Biochemist: The target is a ParB/RepB/Spo0J family partition protein from Lachnospiraceae, possibly a single domain: MINENLMCPSAHNEPGTGSVLVKLEELHSFKEHPFKVERNQELFELRRSIEQEGILVPLLVRKNPYGDGYEIIAGHRRKEAALWAGLENAPVMIRELNNEQAIIAMVDSVRP

The starting binder is an antibody Fv: VH: EVQLVESGGGLVQPGGSLRLSCAASGYFSSDDDIHWVRQAPGKGLEWIGGIFLESGNTIFSPKFKGRFTISADTSKNTAYLQMNSLRAEDTAVYYCARVDTDSHKDYWGQGTLVTVSS VL: DIQMTQSPSSLSASVGDRVTITCRASSSSSVGYYHWYQQKPGKAPKLLIYSASNLNSGVPSRFSGSRSGTDFTLTISSLQPEDFATYYCQQTYFDWTFGQGTKVEIK

How does it sit?

Structural biologist: Every structure and outcome here is computed, and none is measured. Binder residues carry HC or LC, for heavy or light chain, and are numbered sequentially along each chain; unprefixed residues are the target's.

In CDR-H1, HC D33 forms a salt bridge with R39. In CDR-H2, HC F52 rests against R39, HC E54 pairs with K36, HC N57 hydrogen-bonds to E38, and HC I59 meets F44. Framework residues of both chains line the target's helix from Q41 to E51, while CDR-L1 and CDR-L3 gather around W84.

Biochemist: Call the best design so far the parent. What is the expected outcome of LC S29->L?

Structural biologist: Greatly diminished binding is predicted. This CDR-L1 serine only grazes L83, W84 and G86, and the leucine mutant has no reliable docking. The larger side chain may crowd that edge.

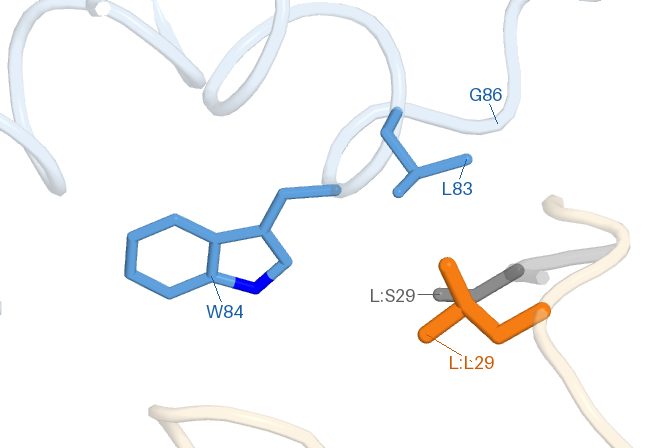
LC S29->L near L83, W84 and G86, with the old side chain gray, the new one orange and target residues blue. The close-ups each come from a single predicted structure, whose polar contacts are dashed; the text goes by what most predictions agree on, which may be fewer bonds.

Biochemist: Is LC F94->G a stronger or weaker binder than the parent?

Structural biologist: Weaker, by prediction. The CDR-L3 phenylalanine lies against R39, L43 and W84, and the mutant cannot be placed confidently. Glycine offers nothing in exchange for the ring and may make the loop too flexible.

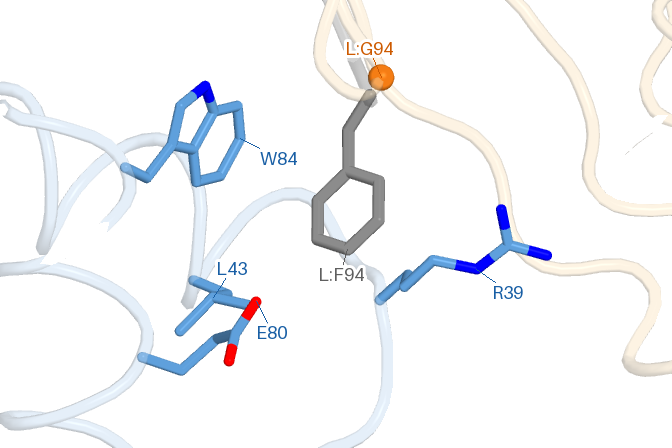
LC F94->G laid onto the parent's pose, with R39, L43, E80 and W84.

Biochemist: Would HC F52->V tighten or loosen the grip?

Structural biologist: Loosen it, the prediction says. Valine still touches R39, but presumably covers less of the long arginine side chain than the flat ring does.

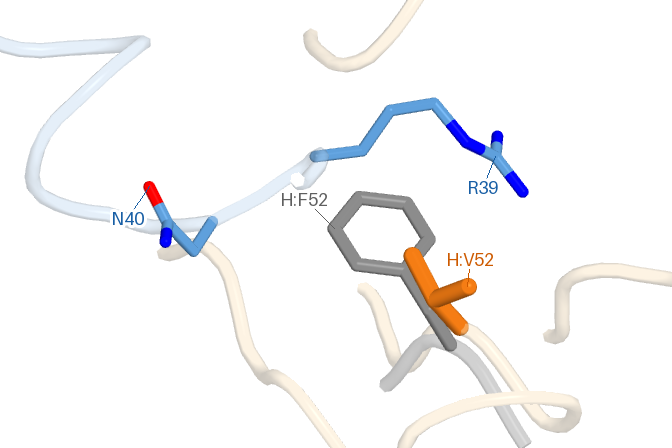
HC F52->V beside R39 and N40.

Biochemist: What about HC F52->D? Is it worth it?

Structural biologist: Probably not; binding is predicted to fall sharply. Aspartate might seem a natural partner for R39, yet no convincing complex emerges. Taken with valine, this suggests that the position needs broad packing surface more than charge in this pose.

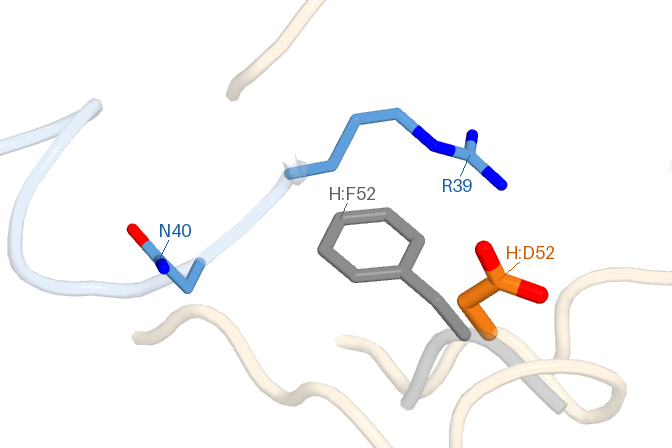
HC F52->D laid onto the parent's pose, with R39 and N40.

Biochemist: What should we expect from LC S27->T?

Structural biologist: Essentially unchanged predicted binding, so the parent stays. Serine brushes A85, and threonine brushes A85 and G86. An added methyl apparently matters little at this fringe of CDR-L1.

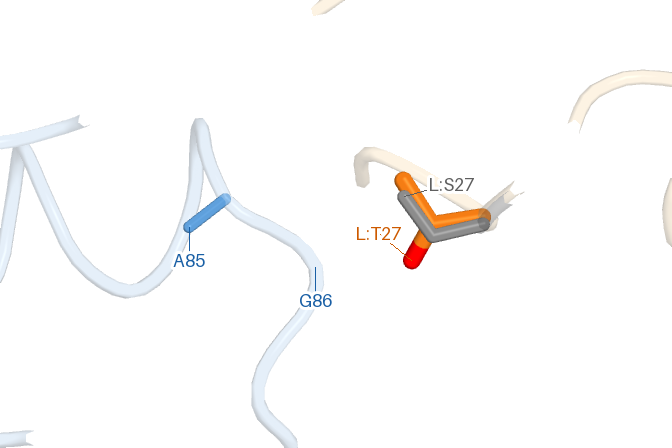
LC S27->T near A85 and G86.

Biochemist: Is LC F94->D stronger or weaker than the parent?

Structural biologist: Stronger, as modelled, and it becomes the parent. Aspartate gives up the ring's packing with R39 and L43, but stays against W84 and hydrogen-bonds to it. Unlike glycine, it can accept a bond from the indole NH.

The pose also shifts. HC W47 now meets F44, and the LC Y93 backbone bonds to R47, while HC D33 and HC F52 leave R39 and HC E54 leaves K36. The gain may reflect this whole rearrangement.

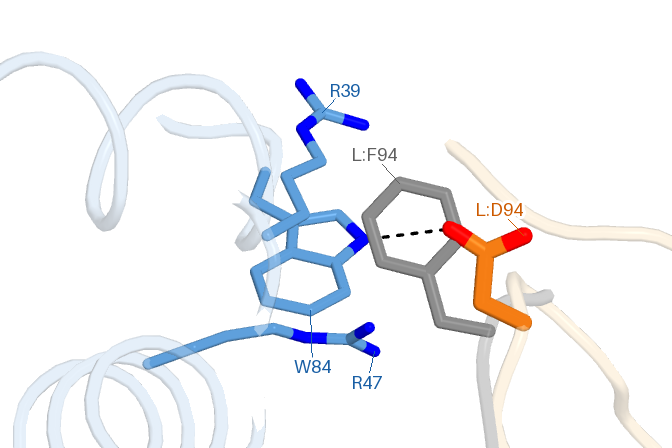
LC F94->D with R39, R47 and W84, the old binder laid onto the new pose.

Biochemist: Would LC V31->D tighten or loosen this parent's hold?

Structural biologist: It is predicted to loosen it greatly. In the shifted pose, this CDR-L1 valine sits against G86; with aspartate, the docking becomes uncertain. Glycine offers no countercharge, so stripping water from a carboxylate there probably goes unrewarded.

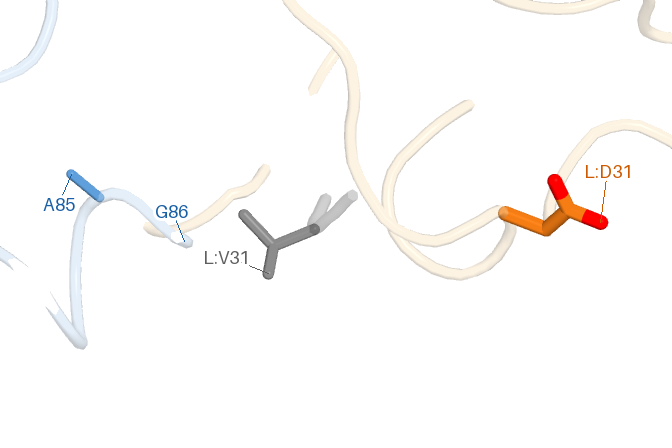
LC V31->D laid onto the parent's pose, with A85 and G86.

Biochemist: Is LC D94->P worth making?

Structural biologist: Probably not; a large loss of binding is predicted, with no dependable pose. Proline cannot reproduce aspartate's hydrogen bond to W84, and its constrained backbone may distort CDR-L3.

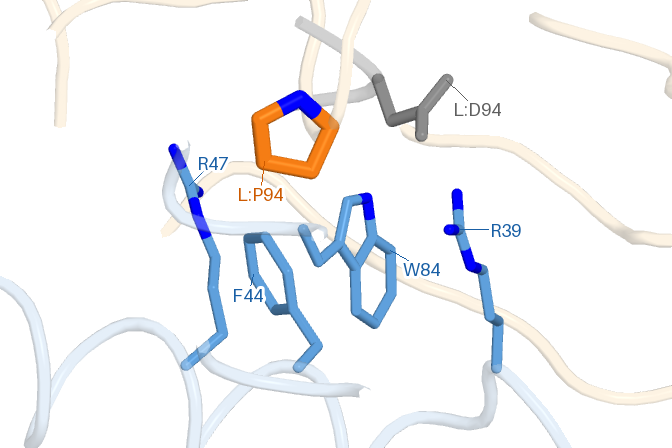
LC D94->P with R39, F44, R47 and W84.

Biochemist: What is the expected outcome of HC I59->A?

Structural biologist: Much poorer predicted binding. Isoleucine supplies a nonpolar surface for F44 on the target's helix. Alanine is probably too short to cover that ring, and the mutant finds no clear seat.

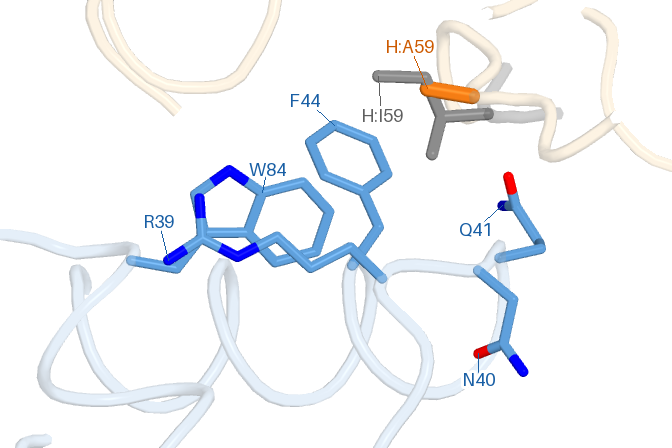
HC I59->A laid onto the parent's pose, with N40, Q41 and F44 among the target residues.

Biochemist: Does HC N57->Y make a stronger or weaker binder?

Structural biologist: Far weaker, by prediction. Asparagine hydrogen-bonds to E38 and nestles against N40, whereas tyrosine yields no trustworthy complex. A compact amide seems to fit this polar target loop better than a bulky ring.

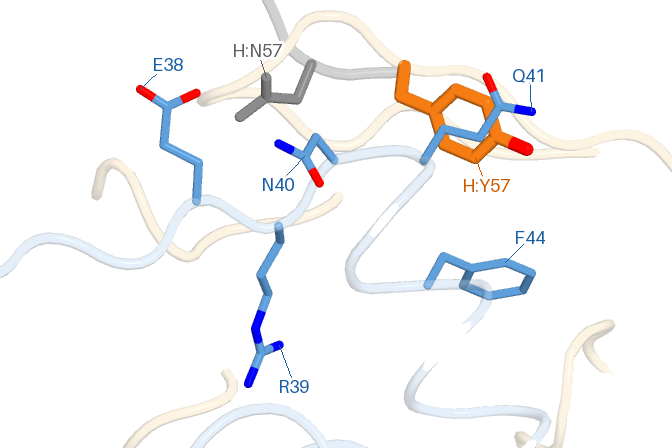
HC N57->Y with E38, R39, N40, Q41 and F44.

Biochemist: Would LC D95->F tighten or loosen the grip?

Structural biologist: Loosen it severely, as computed. This CDR-L3 aspartate touches F44 and forms a salt bridge with R47. Phenylalanine could in principle pack with F44, but the mutant has no settled placement. Lost charge and added bulk may both contribute.

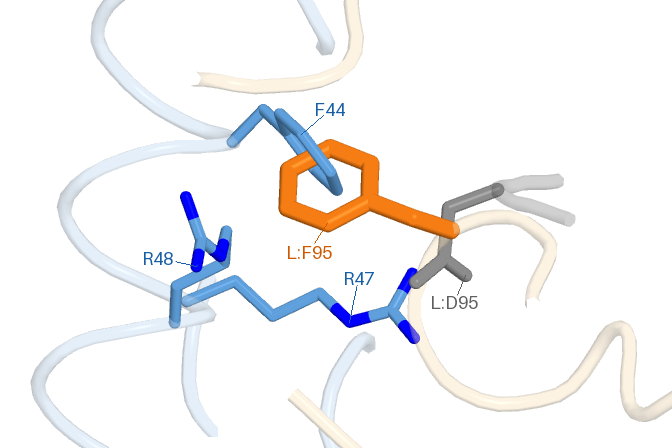
LC D95->F laid onto the parent's pose, with F44, R47 and R48.

Biochemist: How about HC L53->I? Worth it?

Structural biologist: Probably not; binding is predicted to fall. Neither side chain at this CDR-H2 position contacts the target consistently, and elsewhere LC D1 gains a hydrogen bond to Q52. The contacts don't explain the loss.

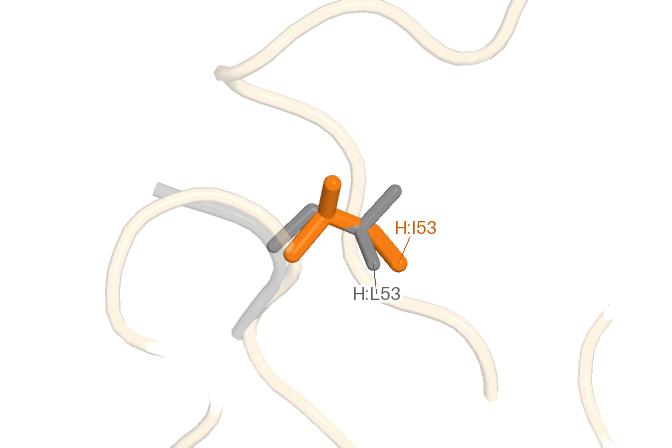
HC L53->I, with no target residue close enough to draw.

Biochemist: What do you expect from LC Y93->S?

Structural biologist: About the same predicted binding, so tyrosine stays. Serine loses the ring's packing against W84 but keeps the backbone hydrogen bond to R47. The ring apparently adds little overall.

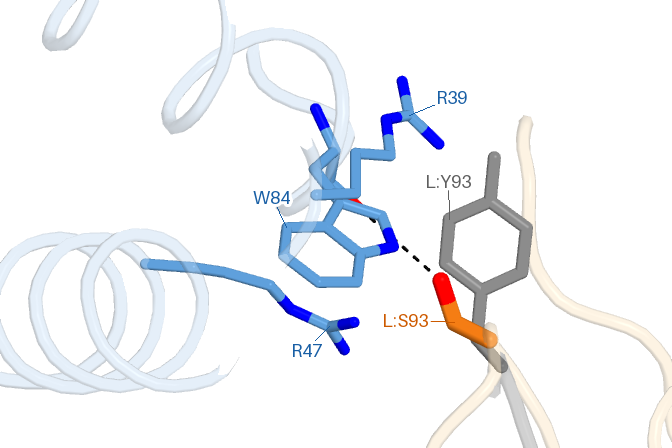
LC Y93->S with R39, R47 and W84.

Biochemist: And is LC Y93->R stronger or weaker than the parent?

Structural biologist: Stronger in the prediction, and it is carried forward. The backbone keeps its bond to R47 and adds one to W84. Arginine lies along R47, W84 and A85, forms a salt bridge with E51, and hydrogen-bonds to the A85 backbone. Its long reach and charged tip seem to outweigh the repulsion from nearby R47.

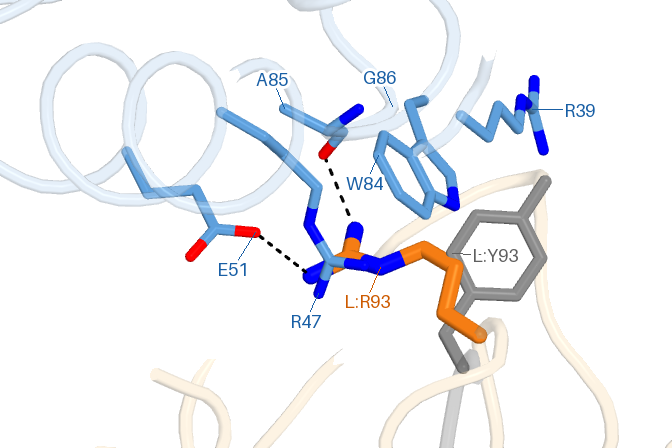
LC Y93->R with R39, R47, E51, W84, A85 and G86.

Biochemist: On this parent, would HC N57->Y tighten or loosen the hold?

Structural biologist: Again it is predicted to loosen it greatly, leaving the docking unresolved. The parent's asparagine still engages E38 and N40, and the new light-chain contacts evidently cannot compensate for replacing it.

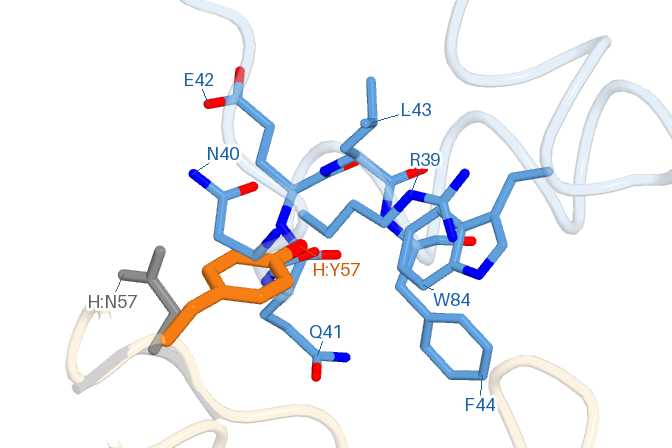
HC N57->Y laid onto the parent's pose, with R39 through F44 and W84.

Biochemist: Is LC D95->N worthwhile?

Structural biologist: Probably not; predicted binding drops steeply, and no credible pose remains. Asparagine is nearly aspartate's size and could plausibly still fit against F44, but it cannot form the salt bridge with R47. Together with the phenylalanine mutant, this points to a need for negative charge.

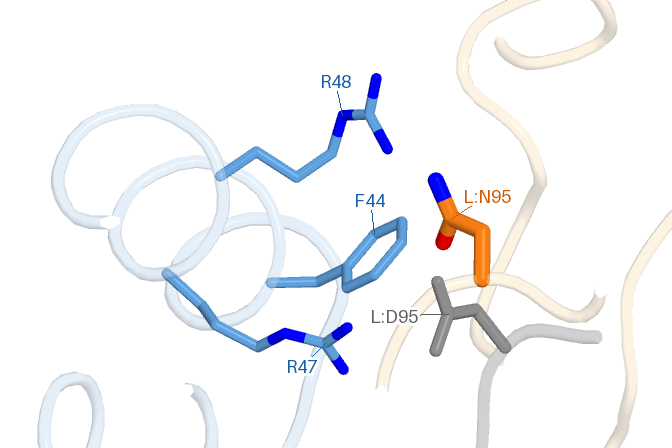
LC D95->N laid onto the parent's pose, with F44, R47 and R48.

Biochemist: What is the expected outcome of HC T58->H?

Structural biologist: Diminished binding is predicted. This CDR-H2 position bonds to Q41 backbone to backbone, and histidine preserves that. However, HC W47 loses its packing with F44, and HC K65 its packing with E45. The larger side chain may nudge the neighbouring framework out of place.

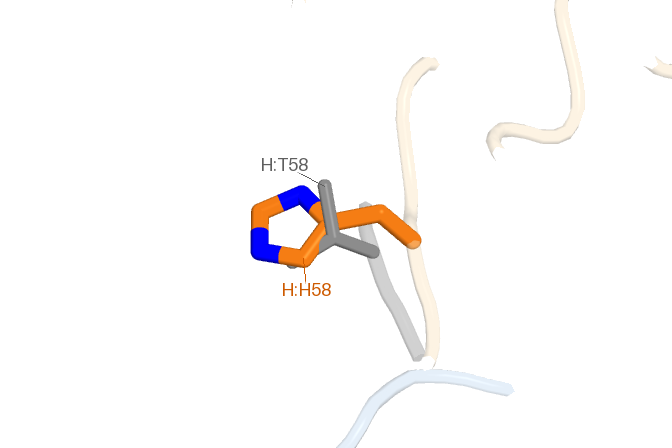
HC T58->H, with no target residue near enough to be shown.

Biochemist: Which design comes out best overall?

Structural biologist: The one carrying LC Y93->R/LC F94->D. Its predicted binding is far better than the starting design's, and its modelled interface is moderately confident.

Its sequence is: VH: EVQLVESGGGLVQPGGSLRLSCAASGYFSSDDDIHWVRQAPGKGLEWIGGIFLESGNTIFSPKFKGRFTISADTSKNTAYLQMNSLRAEDTAVYYCARVDTDSHKDYWGQGTLVTVSS VL: DIQMTQSPSSLSASVGDRVTITCRASSSSSVGYYHWYQQKPGKAPKLLIYSASNLNSGVPSRFSGSRSGTDFTLTISSLQPEDFATYYCQQTRDDWTFGQGTKVEIK

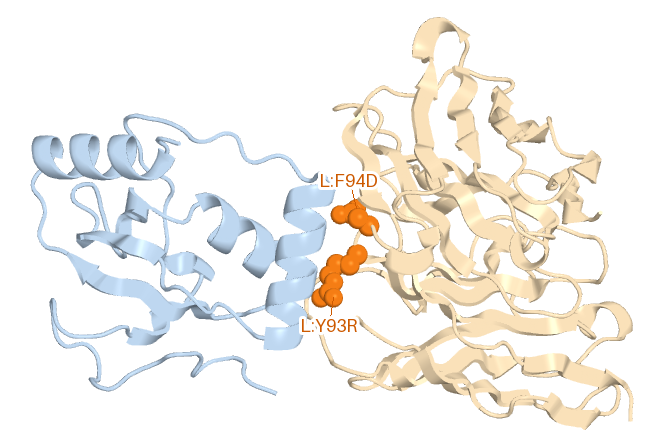
The whole final complex, target pale blue and binder pale orange, with LC Y93->R/LC F94->D as orange spheres.

Biochemist: So what does this target want from a binder?

Structural biologist: The predictions favor a charged CDR-L3 facing R47 and W84. LC R93 supplies a long, positive side chain that reaches E51 and A85. LC D94 hydrogen-bonds to W84 and, in the final model, also pairs with R39. LC D95 supplies the carboxylate for R47.

They also favor nonpolar cover for F44, from HC I59 and HC W47, and a compact polar side chain at HC N57 for E38 and N40. Around these, the backbones of HC T58 and HC F60 hold Q41, HC K65 pairs with E45, and LC D1 pairs with R48.

They disfavor neutralizing LC D95, shortening HC I59, putting glycine or proline at LC position 94, placing an acid at LC V31, or adding bulk at HC N57, HC T58 or LC S29. Even a conservative replacement at HC L53, which has no steady contact, can lower predicted binding.